The target was S-adenosylmethionine decarboxylase from Bacillus.

Target sequence: MRRKIIQEVLEKQNDSFYIKHVLGDLSGVFFENMTDINNLESIIKIGINRTQAHCISIQFERVSQNGTVLIAILKEGRVTLHSYPEQNLLCLDVLSYKKSCNPKLIINTIVAILQPDQVRIREVNRGDYN

Starting minibinder sequence: MSRAEIREIARVGGMDVDELEEILDRRDLTDNDSEFRLLLRSLDNSKDPEDAEILKEVFREMLAQLRRRAERRER

Predicted structure:
């Protein structure tokens, strides 16, 4: 087994209400896979398209010498990506309010593309006031 | 997209090469070139069998979507 997976569940999901927020920190991602904004955009689109989610828009900005923030707005949620190429790190944040948009499916697809050494998953249920 | 790339995409996705070439000749259906190239590179570099299977599933899903779009347009 080559990949170390660390998963934390911070809050439990309510059966009758769906908001799921999943964070994924990918360590040991090759620097050159994170410096091309077009590459990052393709990666995000591939992940989103594995779900039934509908992408409304994608915005990205260079926020440091080599780092990028990418935000995809969906009808069913959102995906954000922060790249730290010098640290071989990519941080994903997926919020979904529809079961048709599975955050772990998006993250796991991106993991398969980028092949990190380690993935840290944190799952947070939001808006549970029943 | 090169002919060699088209053959490899068809092979991985289990689609007939001639069918894929016909679909890709409809230019309004071919905005996936960078995504296909990324997936081919990732699959070629993949060392984890589970990751490789995920990537092959993505190929098949993308080809199925292209086929459905081509069928709807054929009206």
């Amino acid at each position: 087994m080559r990949r170390k997976i660390i998963q934390e569940v911070l809050e439990k999901q309510n059966d009758s209400f769906y908001i799921k927020h999943v964070l994924g920190d990918l360590s040991g991602v090759f620097f050159e896979n994170m410096t091309d904004i077009n590459n990052l955009e393709s990666i995000i689109k591939i992940g989103i398209n594995r779900t039934q989610a509908h992408c409304i828009s994608i915005q990205f900005e260079r926020v440091s010498q080599n780092g990028t923030v990418l935000i995809a707005i969906l009808k069913e949620g959102r995906v954000t990506l922060h790249s730290y190429p010098e640290q071989n790190l990519l941080c994903l944040d997926v919020l979904s309010y529809k079961k048709s948009c599975n955050p772990k499916l998006i993250i796991n697809t991106i993991v398969a593309i980028l092949q990190p050494d380690q993935v840290r998953i944190r799952e947070v249920n939001r808006g549970d006031y029943n | 997209m090169s002919r060699a790339e088209i053959r490899e995409i068809a092979r991985v996705g289990g689609m007939d090469v001639d069918e894929l070439e016909e679909i890709l000749d409809r230019r309004d259906l071919t905005d996936n070139d960078s995504e296909f190239r990324l997936l081919l590179r990732s699959l070629d570099n993949s060392k984890d069998p589970e990751d490789a299977e995920i990537l092959k599933e993505v190929f098949r899903e993308m080809l199925a979507q292209l086929r459905r779009r081509a069928e709807r347009r054929e009206r």

Nothing was measured experimentally; all structures and binding effects were computational predictions.

The first candidate combined R41K and S42Q in binder helix 3. R41 had hydrogen-bonded to target N39, while binder S42 lay against target I113 and hydrogen-bonded to its backbone. This variant was predicted to bind about as well as the starting design, which remained the baseline. K41 only grazed target N33, while Q42 kept the packing and a backbone hydrogen bond to target Q115. The lost hydrogen bonds probably contributed little.

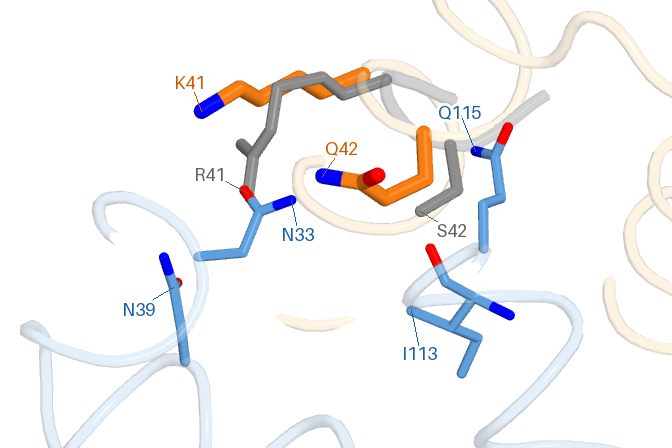
R41K and S42Q near target N39, I113 and Q115, with old side chains gray, new ones orange and target residues blue. Throughout, dashed lines are the polar contacts of just the one model drawn; the description keeps to bonds found in a majority of the models.

The next candidate carried L38M and L55Y. L38 in helix 3 had rested on target S42, I43 and I113, and L55 in helix 4 on target A112 and I113. Bearing these mutations, the binder was predicted to bind far less strongly. It could not be placed reliably on the target. The leucines may have fitted this nonpolar patch better, but neither mutation could be blamed individually.

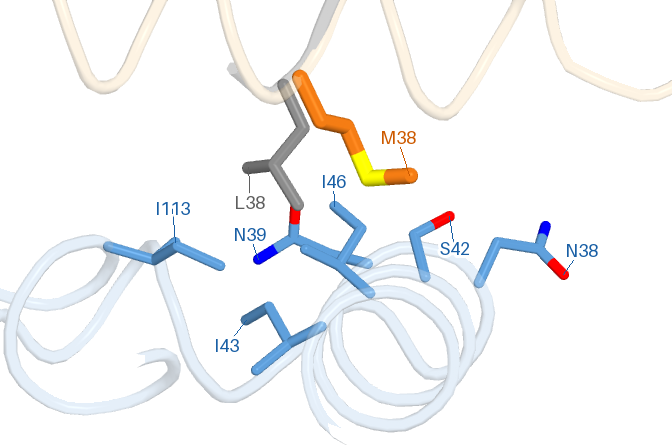
L38M, overlaid on the baseline pose, near target S42, I43 and I113.

E35M and D51L replaced two acidic residues: E35 in helix 3 had touched target S42 and I46, and D51 in helix 4 target A112. Following these mutations, the binder was expected to bind less tightly. M35 exchanged target I46 for I43, and L51 stayed on A112. Although contacts formed elsewhere, binder L39 lost target I46 and binder S42 lost its packing on target I113, suggesting an unfavorable shift in position.

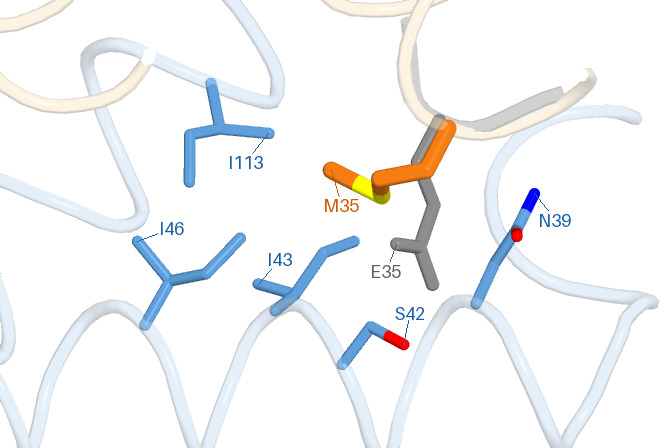
E35M near target S42, I43 and I46, with the old binder overlaid on the new pose.

V58I enlarged a helix 4 residue that lay against target R50. Judged against the baseline, it conferred essentially no change in predicted binding. I58 reached target I46 as well as R50, so there was apparently room for another carbon but little reward for it.

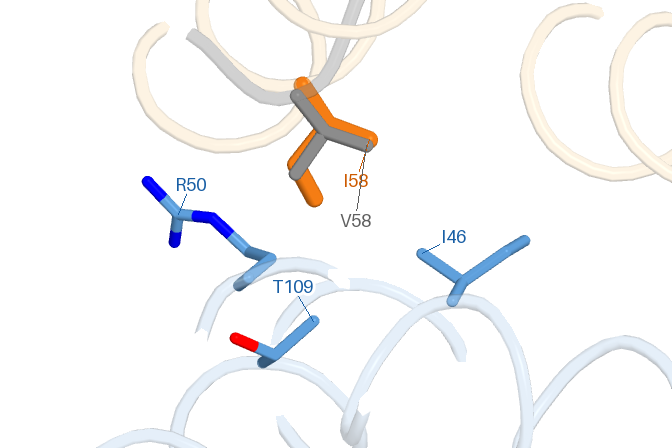
V58I near target I46, R50 and T109.

N45R altered a helix 3 residue that had just brushed target Q115. Under this mutation, the modelled interface became neither clearly stronger nor weaker. R45 reached target F30, a contact perhaps too peripheral to matter.

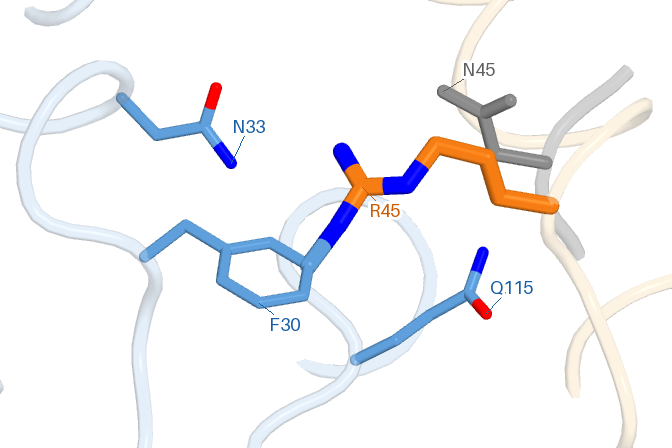
N45R near target F30, N33 and Q115.

E35I and L39Q came together in helix 3, where E35 had contacted target S42 and I46, and L39 target I46 and I113. The pair seemed to diminish predicted affinity greatly. No dependable binding arrangement emerged. Placing polar glutamine against two isoleucines was a plausible cause, although the β-branched I35 could also have strained the helix.

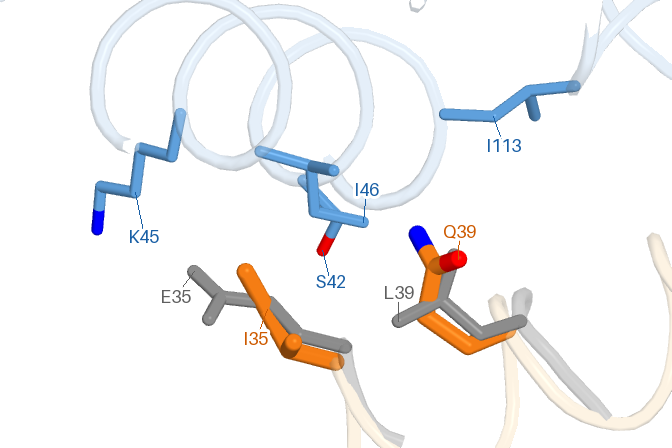
E35I and L39Q, overlaid on the baseline pose, near target S42, I46 and I113.

Another candidate paired L38F with S42D. Both original residues had touched target I113, and binder S42 had also hydrogen-bonded to its backbone. For this variant, predicted binding was far worse, and its position on the target was uncertain. The ring may have crowded the patch, or the aspartate may have brought negative charge too near backbone carbonyls.

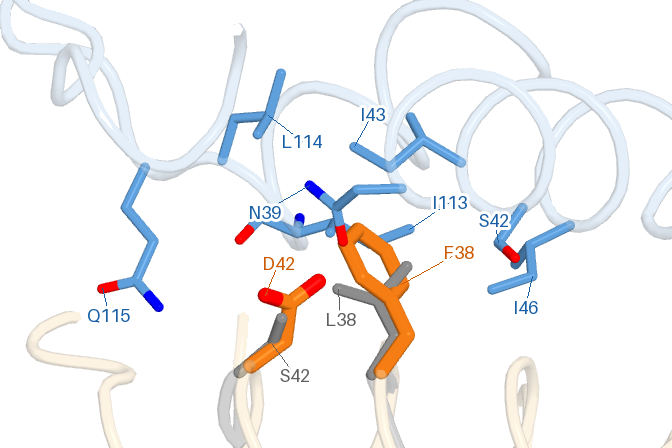
L38F and S42D, overlaid on the baseline pose, near target I43, I113 and Q115.

S34L and D48H changed a helix 3 serine that hydrogen-bonded to target S42 and a loop aspartate with no persistent target contact. With both mutations, the binder was expected to bind much less strongly. No reliable complex was obtained. Leucine cannot form the serine's hydrogen bond, which offered one explanation, but an effect on the loop remained possible.

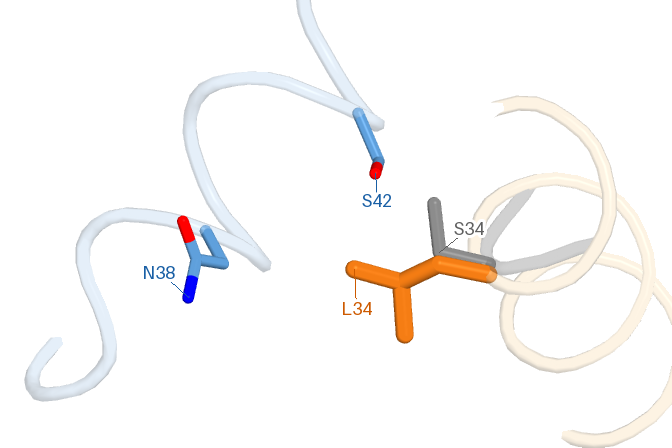
S34L, overlaid on the baseline pose, near target N38 and S42.

R41K was then tried alone, replacing the arginine that hydrogen-bonded to target N39. Afterward, the binder was predicted to hold the target about as tightly as the baseline. K41 found no lasting partner, again suggesting that this hydrogen bond was dispensable.

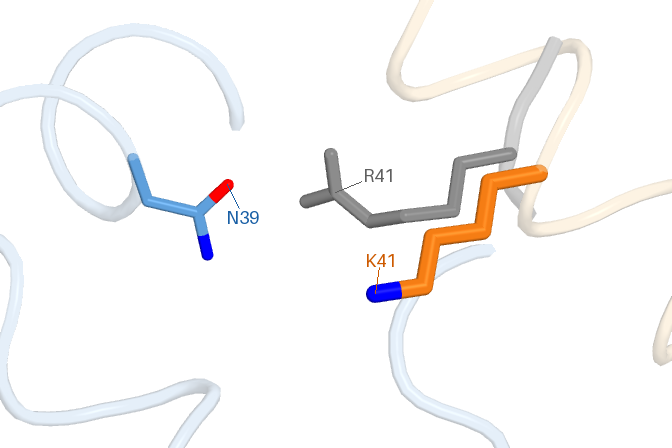
R41K near target N39.

N45Y and I54Y introduced two tyrosines. Binder N45 had grazed target Q115, and I54 in helix 4 had rested on target A112. Relative to the baseline, the pair conferred no appreciable change in computed binding. Y45 remained marginal, whereas Y54 kept A112 and both packed against and hydrogen-bonded to target R50 and T109. Other hydrogen bonds appeared too, but binder S42 lost contacts with target I113 and Q115, perhaps cancelling the gains.

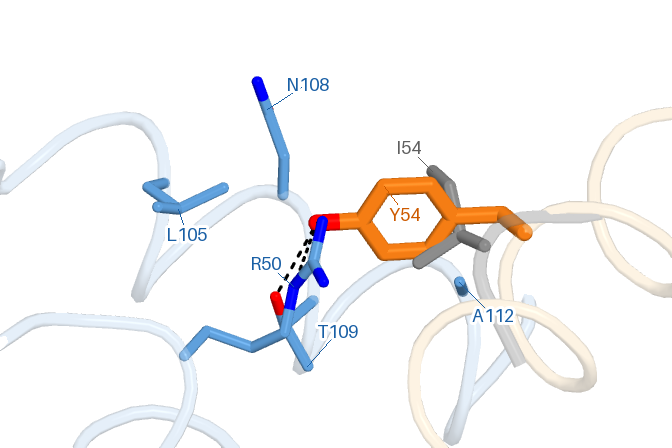
I54Y near target R50, T109 and A112.

S34R and R68E replaced the serine that hydrogen-bonded to target S42 and a helix 4 arginine without a regular target partner. Under these mutations, the modelled interface became stronger, and this candidate became the baseline. R34 formed a salt bridge with target D36, hydrogen-bonded to target N39 and lay along target N38 and S42, while E68 made no steady contact. Binder E35 and Q65 gained hydrogen bonds to target S42 and N49, respectively, and binder L38 traded target I113 for N39. Arginine plausibly suited this polar edge, although its contribution was not separated from that of R68E.

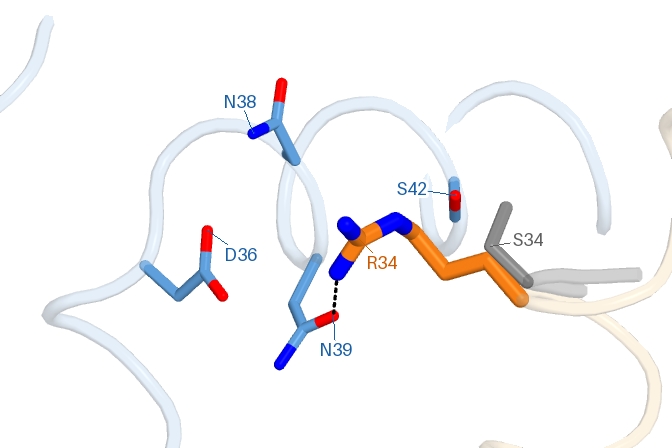
S34R near target D36, N38, N39 and S42.

On the new baseline, L38I changed the branching of the leucine that now touched target N39. It seemed to leave predicted affinity intact. I38 contacted target N39 and I43, suggesting that an aliphatic side chain of the same size could serve equally well.

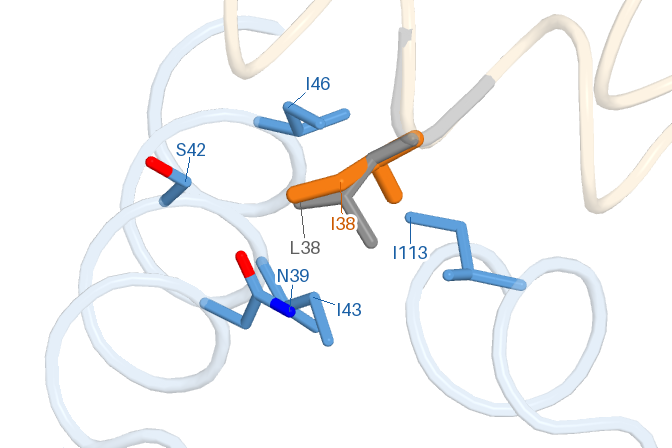
L38I near target N39, I43 and I113.

N45R was tried again in this background, where binder N45 still only skimmed target Q115. The variant was predicted to bind much as the baseline did. R45 made glancing contact with target N33 and Q115, consistent with a position outside the core of the interface.

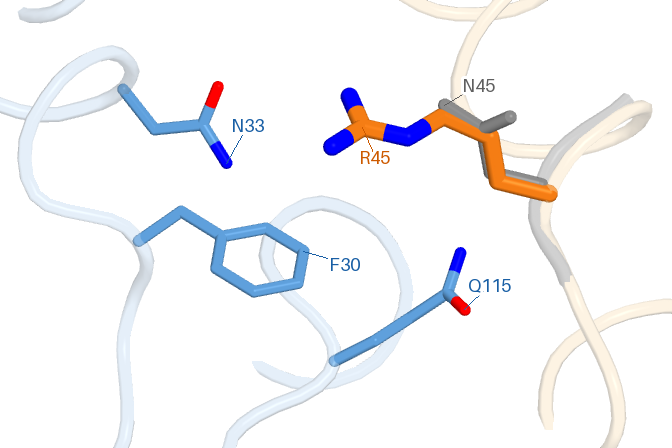
N45R beside target F30, N33 and Q115.

R41H replaced an arginine that by now merely brushed target N33. Bearing histidine, the binder bound with roughly unchanged computed strength. H41 had no stable target contact, and binder Q65 lost its hydrogen bond to target N49, so neither interaction appeared essential.

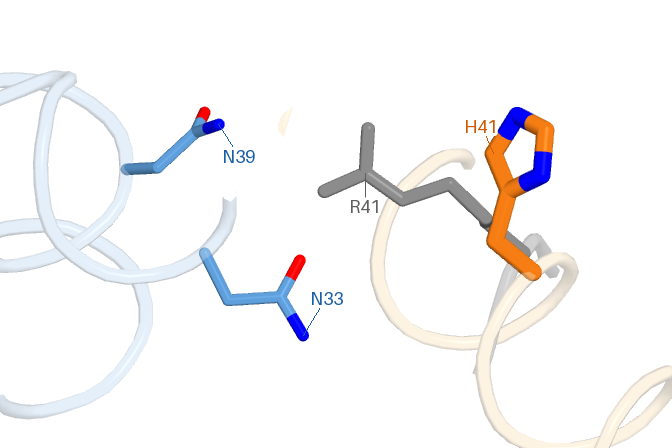
R41H near target N33 and N39.

L38F, this time alone, put an aromatic ring where leucine had met target N39. Following the mutation, the binder was expected to bind less tightly. F38 touched target N39, I43 and I113, so lost contacts did not explain the result. Since isoleucine had been tolerated, the ring's bulk or rigidity was the likelier problem.

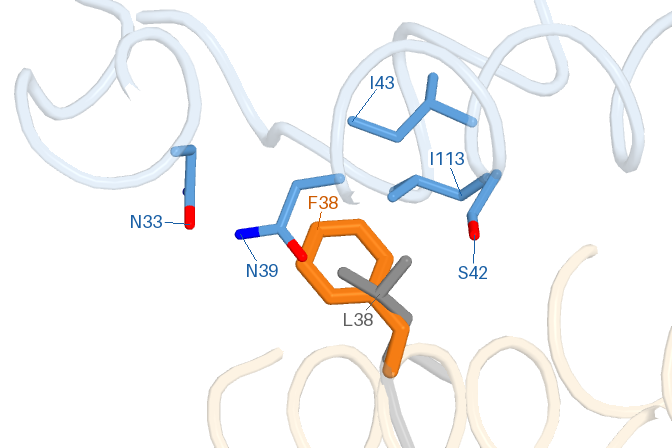
L38F near target N39, I43 and I113.

F59M altered a helix 4 residue with no sustained target contact. Judged against the baseline, it conferred improved predicted binding and was kept. M59 did not engage the target either, but binder L38 gained packing on target I43 and I113, and binder K47 formed a backbone hydrogen bond to target Q115. Meanwhile, binder R34 lost its bonds to target D36 and N39, and binder L39 lost target I113. The benefit was presumably indirect, with flexible methionine letting the helices settle differently.

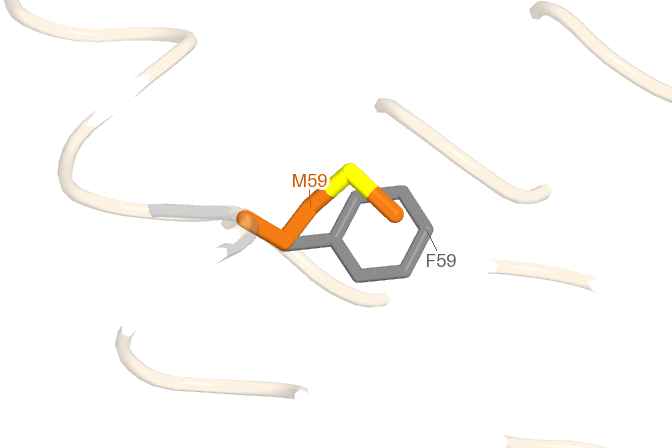
F59M in the binder, with no target residue close enough to be drawn.

The best design overall therefore carried S34R, F59M and R68E. It was predicted to bind better than the starting design, and its interface was modelled with confidence.

Final sequence: MSRAEIREIARVGGMDVDELEEILDRRDLTDNDREFRLLLRSLDNSKDPEDAEILKEVMREMLAQLRERAERRER

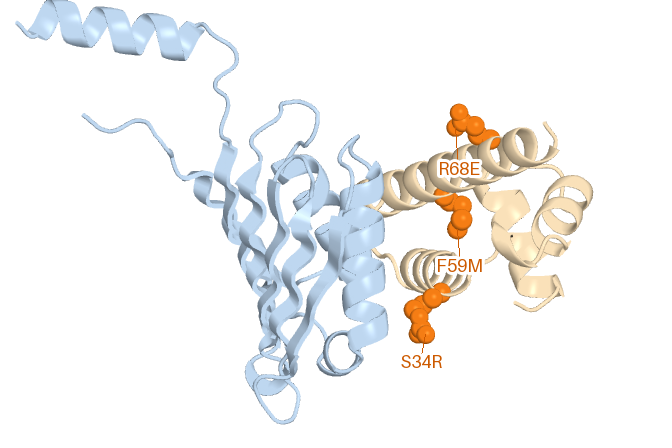
The final complex, with the target pale blue, the binder pale orange and the side chains changed by S34R, F59M and R68E as orange spheres.

Taken together, the predictions favored a binder whose helices 3 and 4 covered the nonpolar patch of target I43, I46, A112 and I113. Binder leucines 38, 39 and 55 supplied much of this packing, supported by E35, D51 and I54, and isoleucine was acceptable at 38. Around the patch, binder S42 and K47 made backbone-mediated hydrogen bonds near target I113 and Q115, while binder V58 and acidic E61 engaged target R50. The predictions also favored a long, polar arginine at binder position 34, in company with E68, and methionine away from the interface at 59.

The mutations tried at binder positions 41, 45, 54 and 58 made little predicted difference, even when they added contacts. The clearest thing to avoid was phenylalanine at 38. Nonpolar replacements at 34, 35 and 51, methionine at 38, glutamine at 39, aspartate at 42, histidine at 48 and tyrosine at 55 were also disfavored, but only in pairs, so their individual costs remained uncertain.